The target is a toxin from Aurantimonas coralicida.

Target sequence: MEMADYRLSREALRDVKSIMDYTAREFGRTQADRYRAELHAAALTIVAFPRLGRPYRTSTGEFYRRHDCGRHGLFYSETDGGIVIVRILHLMMNLDDHLR

Starting nanobody, numbered sequentially along the chain: EVQLVESGGGLVQAGGSLRLSCAASGFTFPVLSEYWYRQAPGKEREWVAAIYDDGSAFYADSVKGRFTISRDNSKNTVYLQMNSLKPEDTAVYYCNVLLEITEDYFRAYWGQGTQVTVSS

The two are predicted to dock like this:
Amino acid sequence: MEMADYRLSREALRDVKSIMDYTAREFGRTQADRYRAELHAAALTIVAFPRLGRPYRTSTGEFYRRHDCGRHGLFYSETDGGIVIVRILHLMMNLDDHLR
Amino acid sequence: EVQLVESGGGLVQAGGSLRLSCAASGFTFPVLSEYWYRQAPGKEREWVAAIYDDGSAFYADSVKGRFTISRDNSKNTVYLQMNSLKPEDTAVYYCNVLLEITEDYFRAYWGQGTQVTVSS
Repeated sequence: MEMADYRLSREALRDVKSIMDYTAREFGRTQADRYRAELHAAALTIVAFPRLGRPYRTSTGEFYRRHDCGRHGLFYSETDGGIVIVRILHLMMNLDDHLR
Repeated sequence: EVQLVESGGGLVQAGGSLRLSCAASGFTFPVLSEYWYRQAPGKEREWVAAIYDDGSAFYADSVKGRFTISRDNSKNTVYLQMNSLKPEDTAVYYCNVLLEITEDYFRAYWGQGTQVTVSS
């Protein structure tokens, strides 16, 4: 039996809440719940394979990895305590404006 | 103590069916959801199906219509009924339980996996 943890940054937690509010408003609660499940499943994939995500370096030099789920990218860092998801951003956004 | 006991894997011909089971117990935090994942040789582990604490079920597109996830609360067991199996379903199937420790902190437990082999 294997155990693994992940966390959301404060910003990523706000991203999730915004995504769930938008999805529920536009597509209903059932679709929002489905998408929440898909986002968590993507996070579990990241935990299992931390190096799967594509490297991403911001214009200010910060290093992250990116794993996509649906219409969003999960941006994360690998730490000694596991995975921290730092942002969950819509793929149509200007990523440099939203990722710090 | 946390226990995940997987069973039901085996060898089956294409077009056949299998039912996987995952008995889960010993959790001291709320279980948010339970998942089935699979990993084929040389590939990344992929999500197959999810079931939430309210019974809502969700599926990857590759298995939708063929696989059904369900839970028997009296046995604290989650099932994956796999019908119309194809050789590309060949993989080790993993049970996973996701706990919400806090709204921003999650812990997952993985079973040891059960082999499913679909021959053509």

Every structure and binding outcome here comes from computation, and nothing has been measured.

## Mutant 1

Problem: The binder's CDR3 residues D104, F106 and A108 make backbone hydrogen bonds with target L8, Y6 and A4, and F106 also packs against Y6, L8 and H40. What does D104G+F106I+A108L do?

Solution: It is predicted to destabilize the complex greatly, leaving no reliable pose. Glycine's flexibility or the lost aromatic ring may weaken the strand pairing, but the changes cannot be separated.

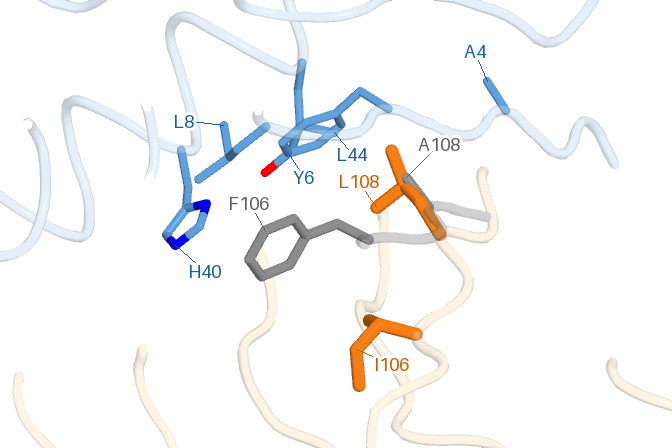
F106I and A108L laid onto the earlier pose near target A4, Y6 and L8, with old side chains gray, new ones orange and target residues blue. Only one of the repeated predictions is pictured each time, with dashes for its possible hydrogen bonds; the description keeps to bonds found in a majority of the models.

## Mutant 2

Problem: Binder D104 holds target L8 through its backbone, while binder Y105 hydrogen-bonds to target D5 and lies against D5 and R7. How does D104Y+Y105Q fare?

Solution: This is a predicted gain and becomes the working design. Y104 keeps the backbone bond and reaches target S9, R10 and L13, while Q105 retains only the D5 hydrogen bond. The surface newly covered by Y104 may outweigh the packing lost next door.

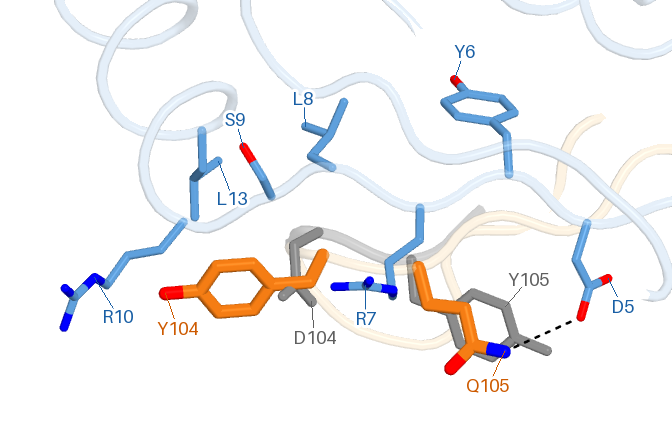
D104Y and Y105Q beside target D5 through R10 and L13.

## Mutant 3

Problem: Binder F58, in CDR2, rests on target D33, R34 and A37. Binder Y104 covers target S9, R10 and L13, and Q105 bonds to target D5. What follows from F58Y+Y104V+Q105H?

Solution: The changes are expected to help and are carried forward. Y58 keeps the same neighbors, V104 packs against target L8 and L13, and H105 both touches and hydrogen-bonds to D5 and R7. Valine favors strands and histidine combines a ring with polar atoms, so either may contribute.

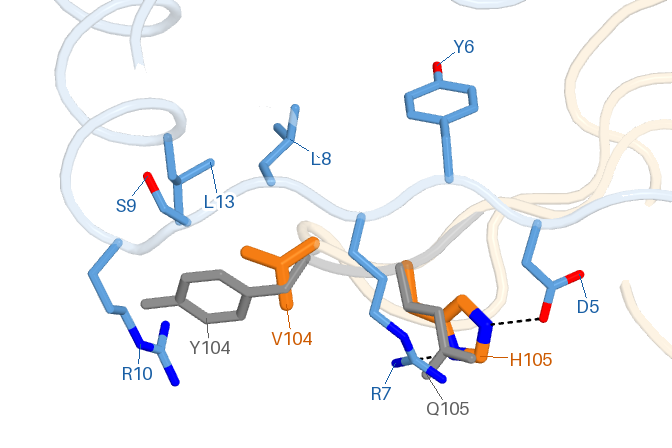
Y104V and Q105H with target D5, R7, L8 and L13.

## Mutant 4

Problem: Binder Y35 hydrogen-bonds to the target's A37 backbone and touches A41 and L44. Binder Y52 contacts target A37 and bonds to H40, and Y109 covers target M1 and M3. What about Y35F+Y52Q+Y109M?

Solution: Predicted stability is about the same, so the working design stays. F35 contacts target A37 and L44, Q52 only grazes D33 and A37, and M109 still covers both methionines. The lost hydrogen bonds seem dispensable, unless other effects offset them.

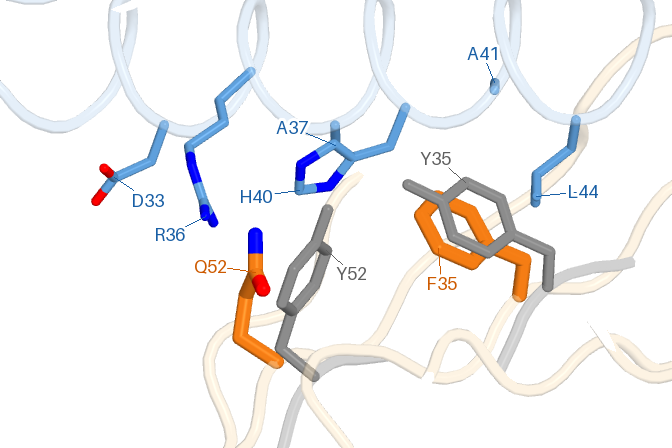
Y35F and Y52Q facing target D33, A37, H40 and L44.

## Mutant 5

Problem: Binder Y35 sits against target A37, A41 and L44, and binder N96 also touches L44. What is the effect of Y35R+N96W?

Solution: A large loss is predicted. R35 hardly reaches target A37 and A41, W96 stays on L44, and the binder's framework Y37 loses its hold on A41 and L44. A charge probably suits this nonpolar patch poorly, and tryptophan may crowd it.

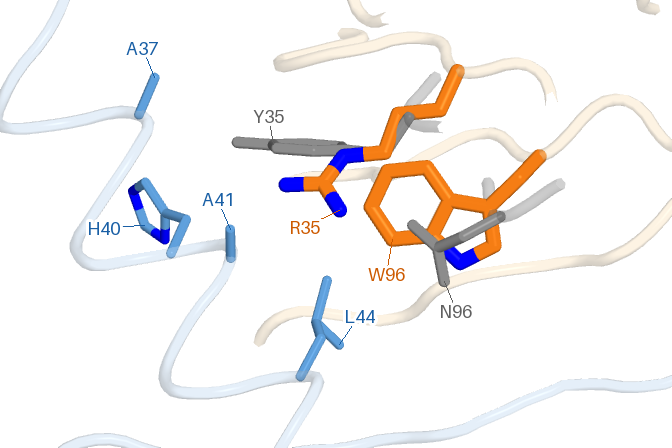
Y35R and N96W near target A37, A41 and L44.

## Mutant 6

Problem: Binder F106 pairs with the target's Y6 backbone and packs against Y6 and L8. What does adding a hydroxyl through F106Y do?

Solution: It is predicted to stabilize the complex and joins the working design. Y106 keeps its Y6 contacts but leaves L8, while binder L98 gains target L44. The hydroxyl shows no new bond, so the contacts do not clearly explain the gain.

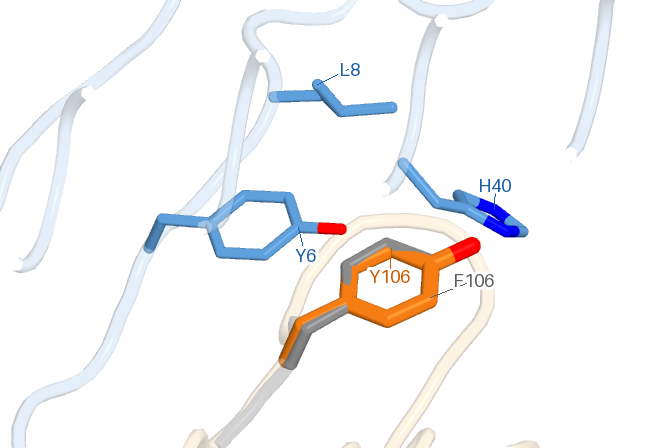
F106Y among target Y6, L8 and H40.

## Mutant 7

Problem: Binder L32, in CDR1, only brushes target H40. How does the larger side chain of L32Y fare?

Solution: It is expected to hurt. Y32 touches and hydrogen-bonds to H40, but binder Y52 loses that residue and binder Y58 loses target A37. Although other contacts form, the ring may disturb how its neighbors sit on the helix.

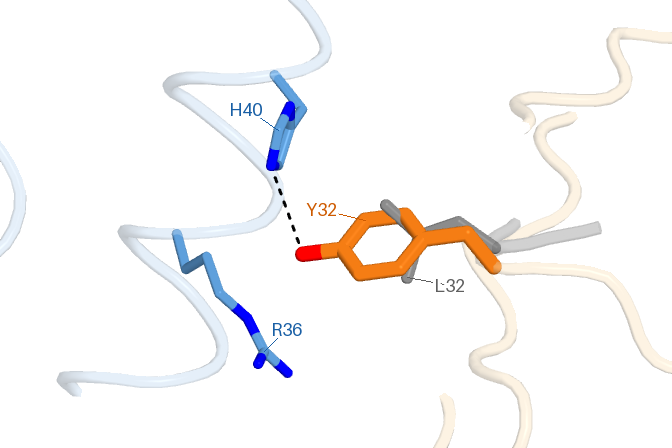
L32Y beside target R36 and H40.

## Mutant 8

Problem: Binder E103 forms a salt bridge with target K17 and touches L13. Binder Y106 lies on target Y6, and Y109 on target M1 and M3. What comes of E103R+Y106N+Y109I?

Solution: The complex is predicted to be strongly destabilized, with no dependable pose. Arginine could repel target K17 and asparagine offers Y6 less surface, though neither is tested alone.

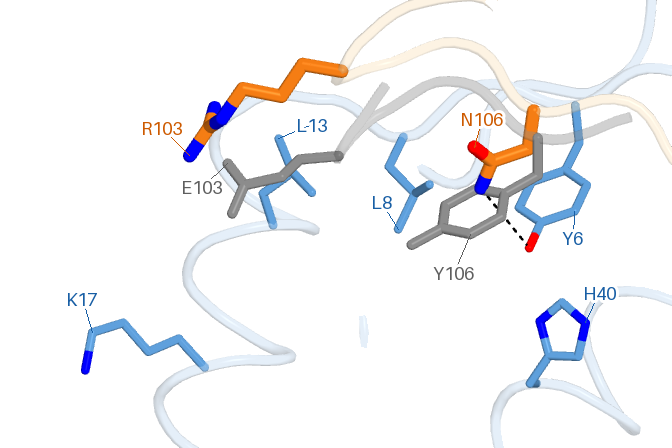
Y106N and E103R with target Y6, L13 and K17.

## Mutant 9

Problem: Binder Y58 covers target D33, R34 and A37, binder A108 pairs with the target's A4 backbone, and Y109 covers target M1 and M3. What does Y58E+A108Q+Y109S do?

Solution: The result is a predicted loss, and the pose shifts. E58 only skims target R34, and S109 scarcely meets E2 and M3. Q108 keeps the backbone bond and reaches target L44, which probably cannot make up for the lost ring packing.

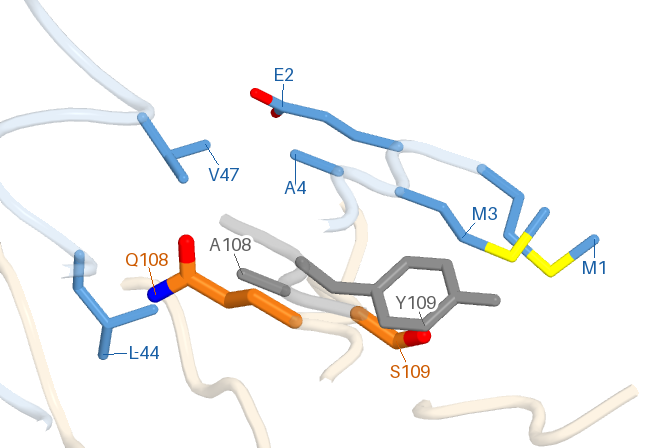
A108Q and Y109S near target M1 through A4 and L44.

## Mutant 10

Problem: Binder L98 nestles among target Y6, H40 and L44, with binder Y106 also on Y6 and Y58 on target D33, R34 and A37. How does Y58L+L98F+Y106I turn out?

Solution: It is expected to hurt badly, and no trustworthy pose emerges. Phenylalanine may overfill the space at 98, or the rings at 58 and 106 may be missed.

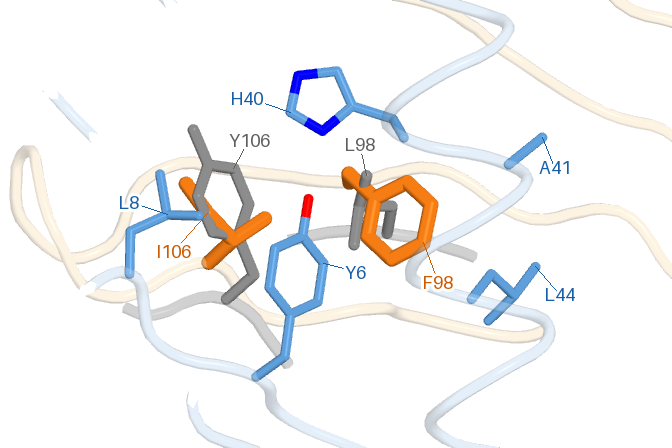
L98F and Y106I with target Y6, H40 and L44.

## Mutant 11

Problem: Binder L32 lightly touches target H40, and binder A57 has no lasting target contact. What happens with L32Y+A57T?

Solution: The pair is predicted to destabilize the complex. Y32 hydrogen-bonds to target R36 and H40, T57 makes no consistent contact, and binder Y52 again loses H40. The resemblance to mutant 7 points to Y32, despite its new bonds.

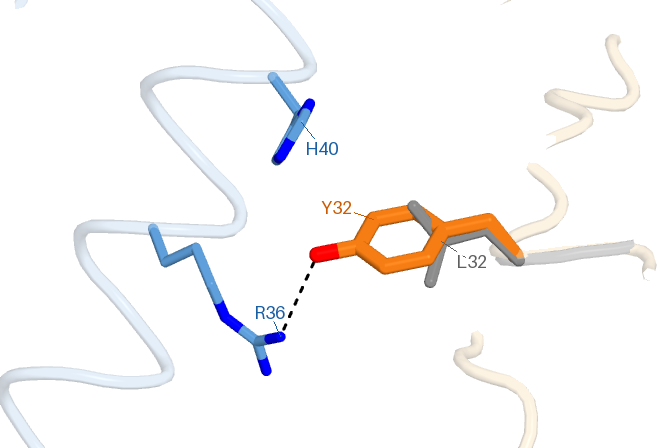
L32Y next to target R36 and H40.

## Mutant 12

Problem: Binder V104 bonds to the target's L8 backbone and packs against L8 and L13. What does trimming it with V104A do?

Solution: A loss is predicted. A104 keeps the backbone bond but no longer packs against either leucine. This lone change suggests that covering the nonpolar patch adds something beyond strand pairing.

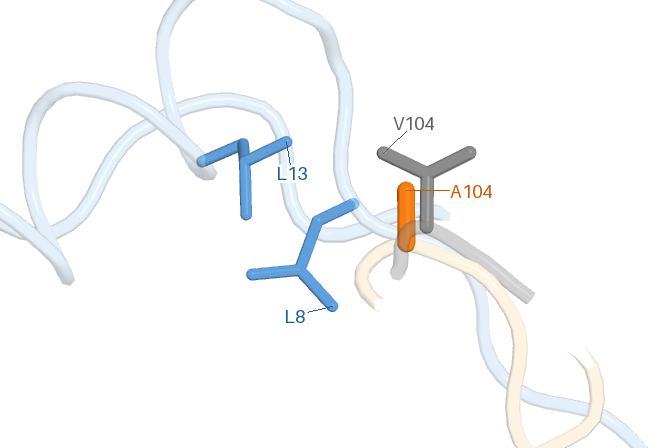
V104A facing target L8 and L13.

## Mutant 13

Problem: Binder Y106 and A108 pair with the backbone of target Y6 and A4, and Y106 also leans on Y6. What is the outcome of Y106D+A108F?

Solution: The predicted loss is large, and the model finds no convincing pose. Aspartate may bring a charge into largely nonpolar surroundings, while phenylalanine may be too bulky at 108.

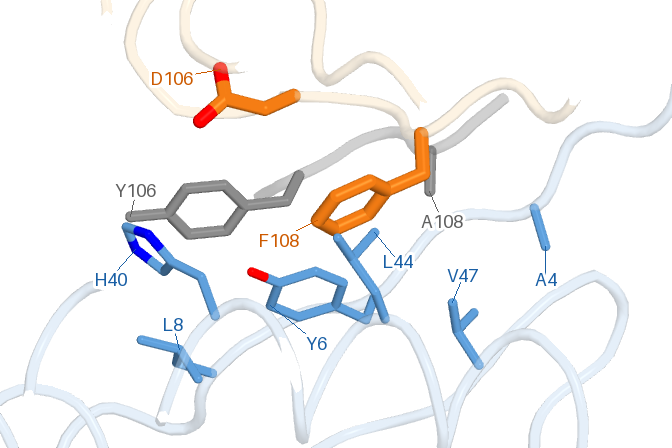
A108F and Y106D laid onto the earlier pose near target A4, Y6, L44 and V47.

## Mutant 14

Problem: Binder L32 grazes target H40, V104 covers target L8 and L13, and A108 bonds to the target's A4 backbone. How does L32V+V104I+A108L compare?

Solution: It is predicted to destabilize the complex severely. V32 loses touch with the target, I104 matches valine's contacts, and L108 reaches target L44 and V47. Binder Y35 loses its bond to target A37 and binder L98 leaves H40, so L108 may be wedging the helix away, though this is uncertain.

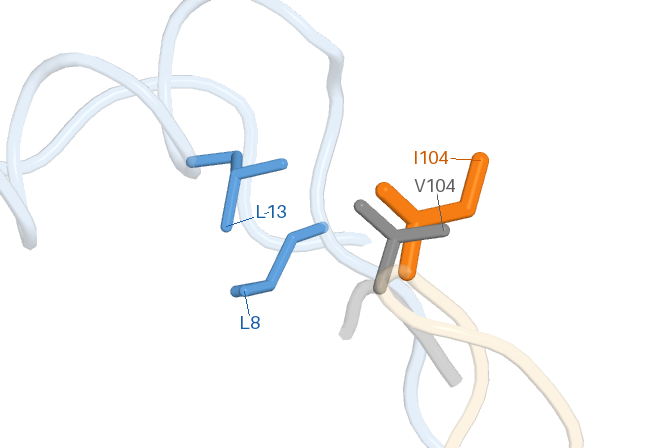
V104I against target L8 and L13.

## Mutant 15

Problem: Binder L98 contacts target Y6, H40 and L44, Y106 rests on target Y6, and Y109 covers target M1 and M3. What does L98S+Y106K+Y109M bring?

Solution: These changes are expected to hurt considerably. S98 trades its packing for a hydrogen bond to target Y6, K106 lies along Y6 and L8, and M109 keeps both methionines. Since M109 appears in the neutral mutant 4, the smaller residue at 98 or the charge at 106 is more suspect.

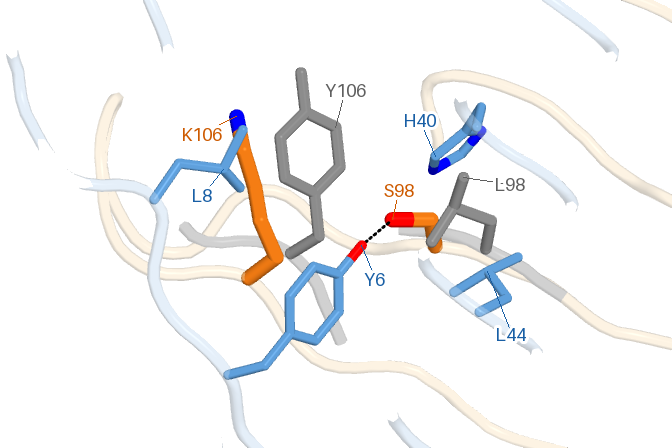
Y106K and L98S amid target Y6, L8, H40 and L44.

## Mutant 16

Problem: Binder V31 and S33 make no regular target contact, while binder Y52 touches target A37 and H40 and hydrogen-bonds to H40. What does V31I+S33A+Y52F do?

Solution: It is predicted to stabilize the complex and becomes the working design. F52 gives up the hydrogen bond but packs against target R36, A37 and H40, and binder L32 and Y106 settle onto H40. Closer packing may explain the gain, though I31 and A33, still without steady contacts, could help indirectly.

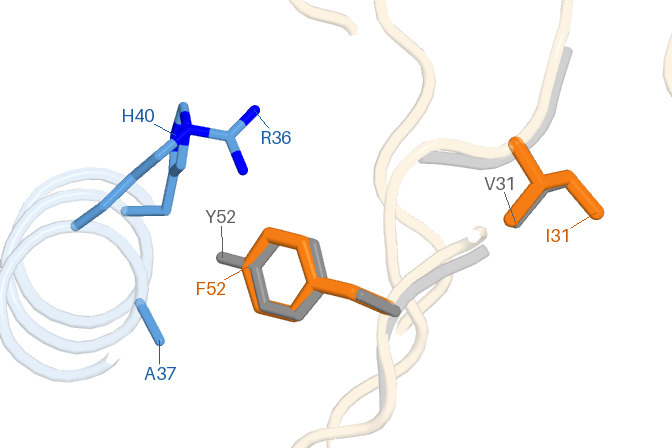
Y52F and V31I, shown with target R36, A37 and H40.

## What the target wants

Mutant 16 is the best design overall, a large predicted gain over the start, with a confidently modelled interface. It carries V31I+S33A+Y52F+F58Y+D104V+Y105H+F106Y.

Final sequence: EVQLVESGGGLVQAGGSLRLSCAASGFTFPILAEYWYRQAPGKEREWVAAIFDDGSAYYADSVKGRFTISRDNSKNTVYLQMNSLKPEDTAVYYCNVLLEITEVHYRAYWGQGTQVTVSS

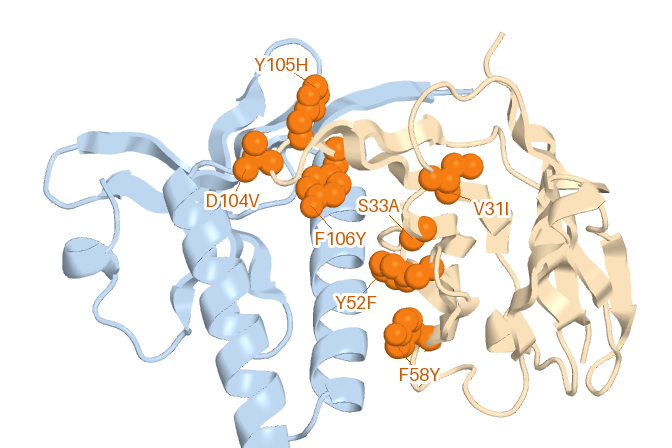
The whole final complex, with the target pale blue, the binder pale orange and side chains that differ from the start as orange spheres.

The predictions favor a binder whose positions 104, 106, 108 and 110 pair backbone to backbone with target L8, Y6, A4 and E2. Along this strand, they favor valine at 104 over target L8 and L13, histidine at 105 beside D5 and R7, and tyrosine at 106 against Y6. Alanine stays at 108, and 109 needs only to cover target M1 and M3, apparently with either tyrosine or methionine. Binder E103, R107 and D61 retain salt bridges to target K17, D5 and R34.

On the target helix from D33 to L44, the predictions favor aromatic rings at binder 35, 37, 52 and 58, with leucines at 32 and 98. Packing there seems to matter more than extra hydrogen bonds.

The clearest changes to avoid are tyrosine at 32 and alanine at 104. Larger residues at 108, nonaromatic residues at 106, arginine at 35 or 103, and replacements for L98 all accompany predicted losses too, but only alongside other changes, so those warnings are less certain.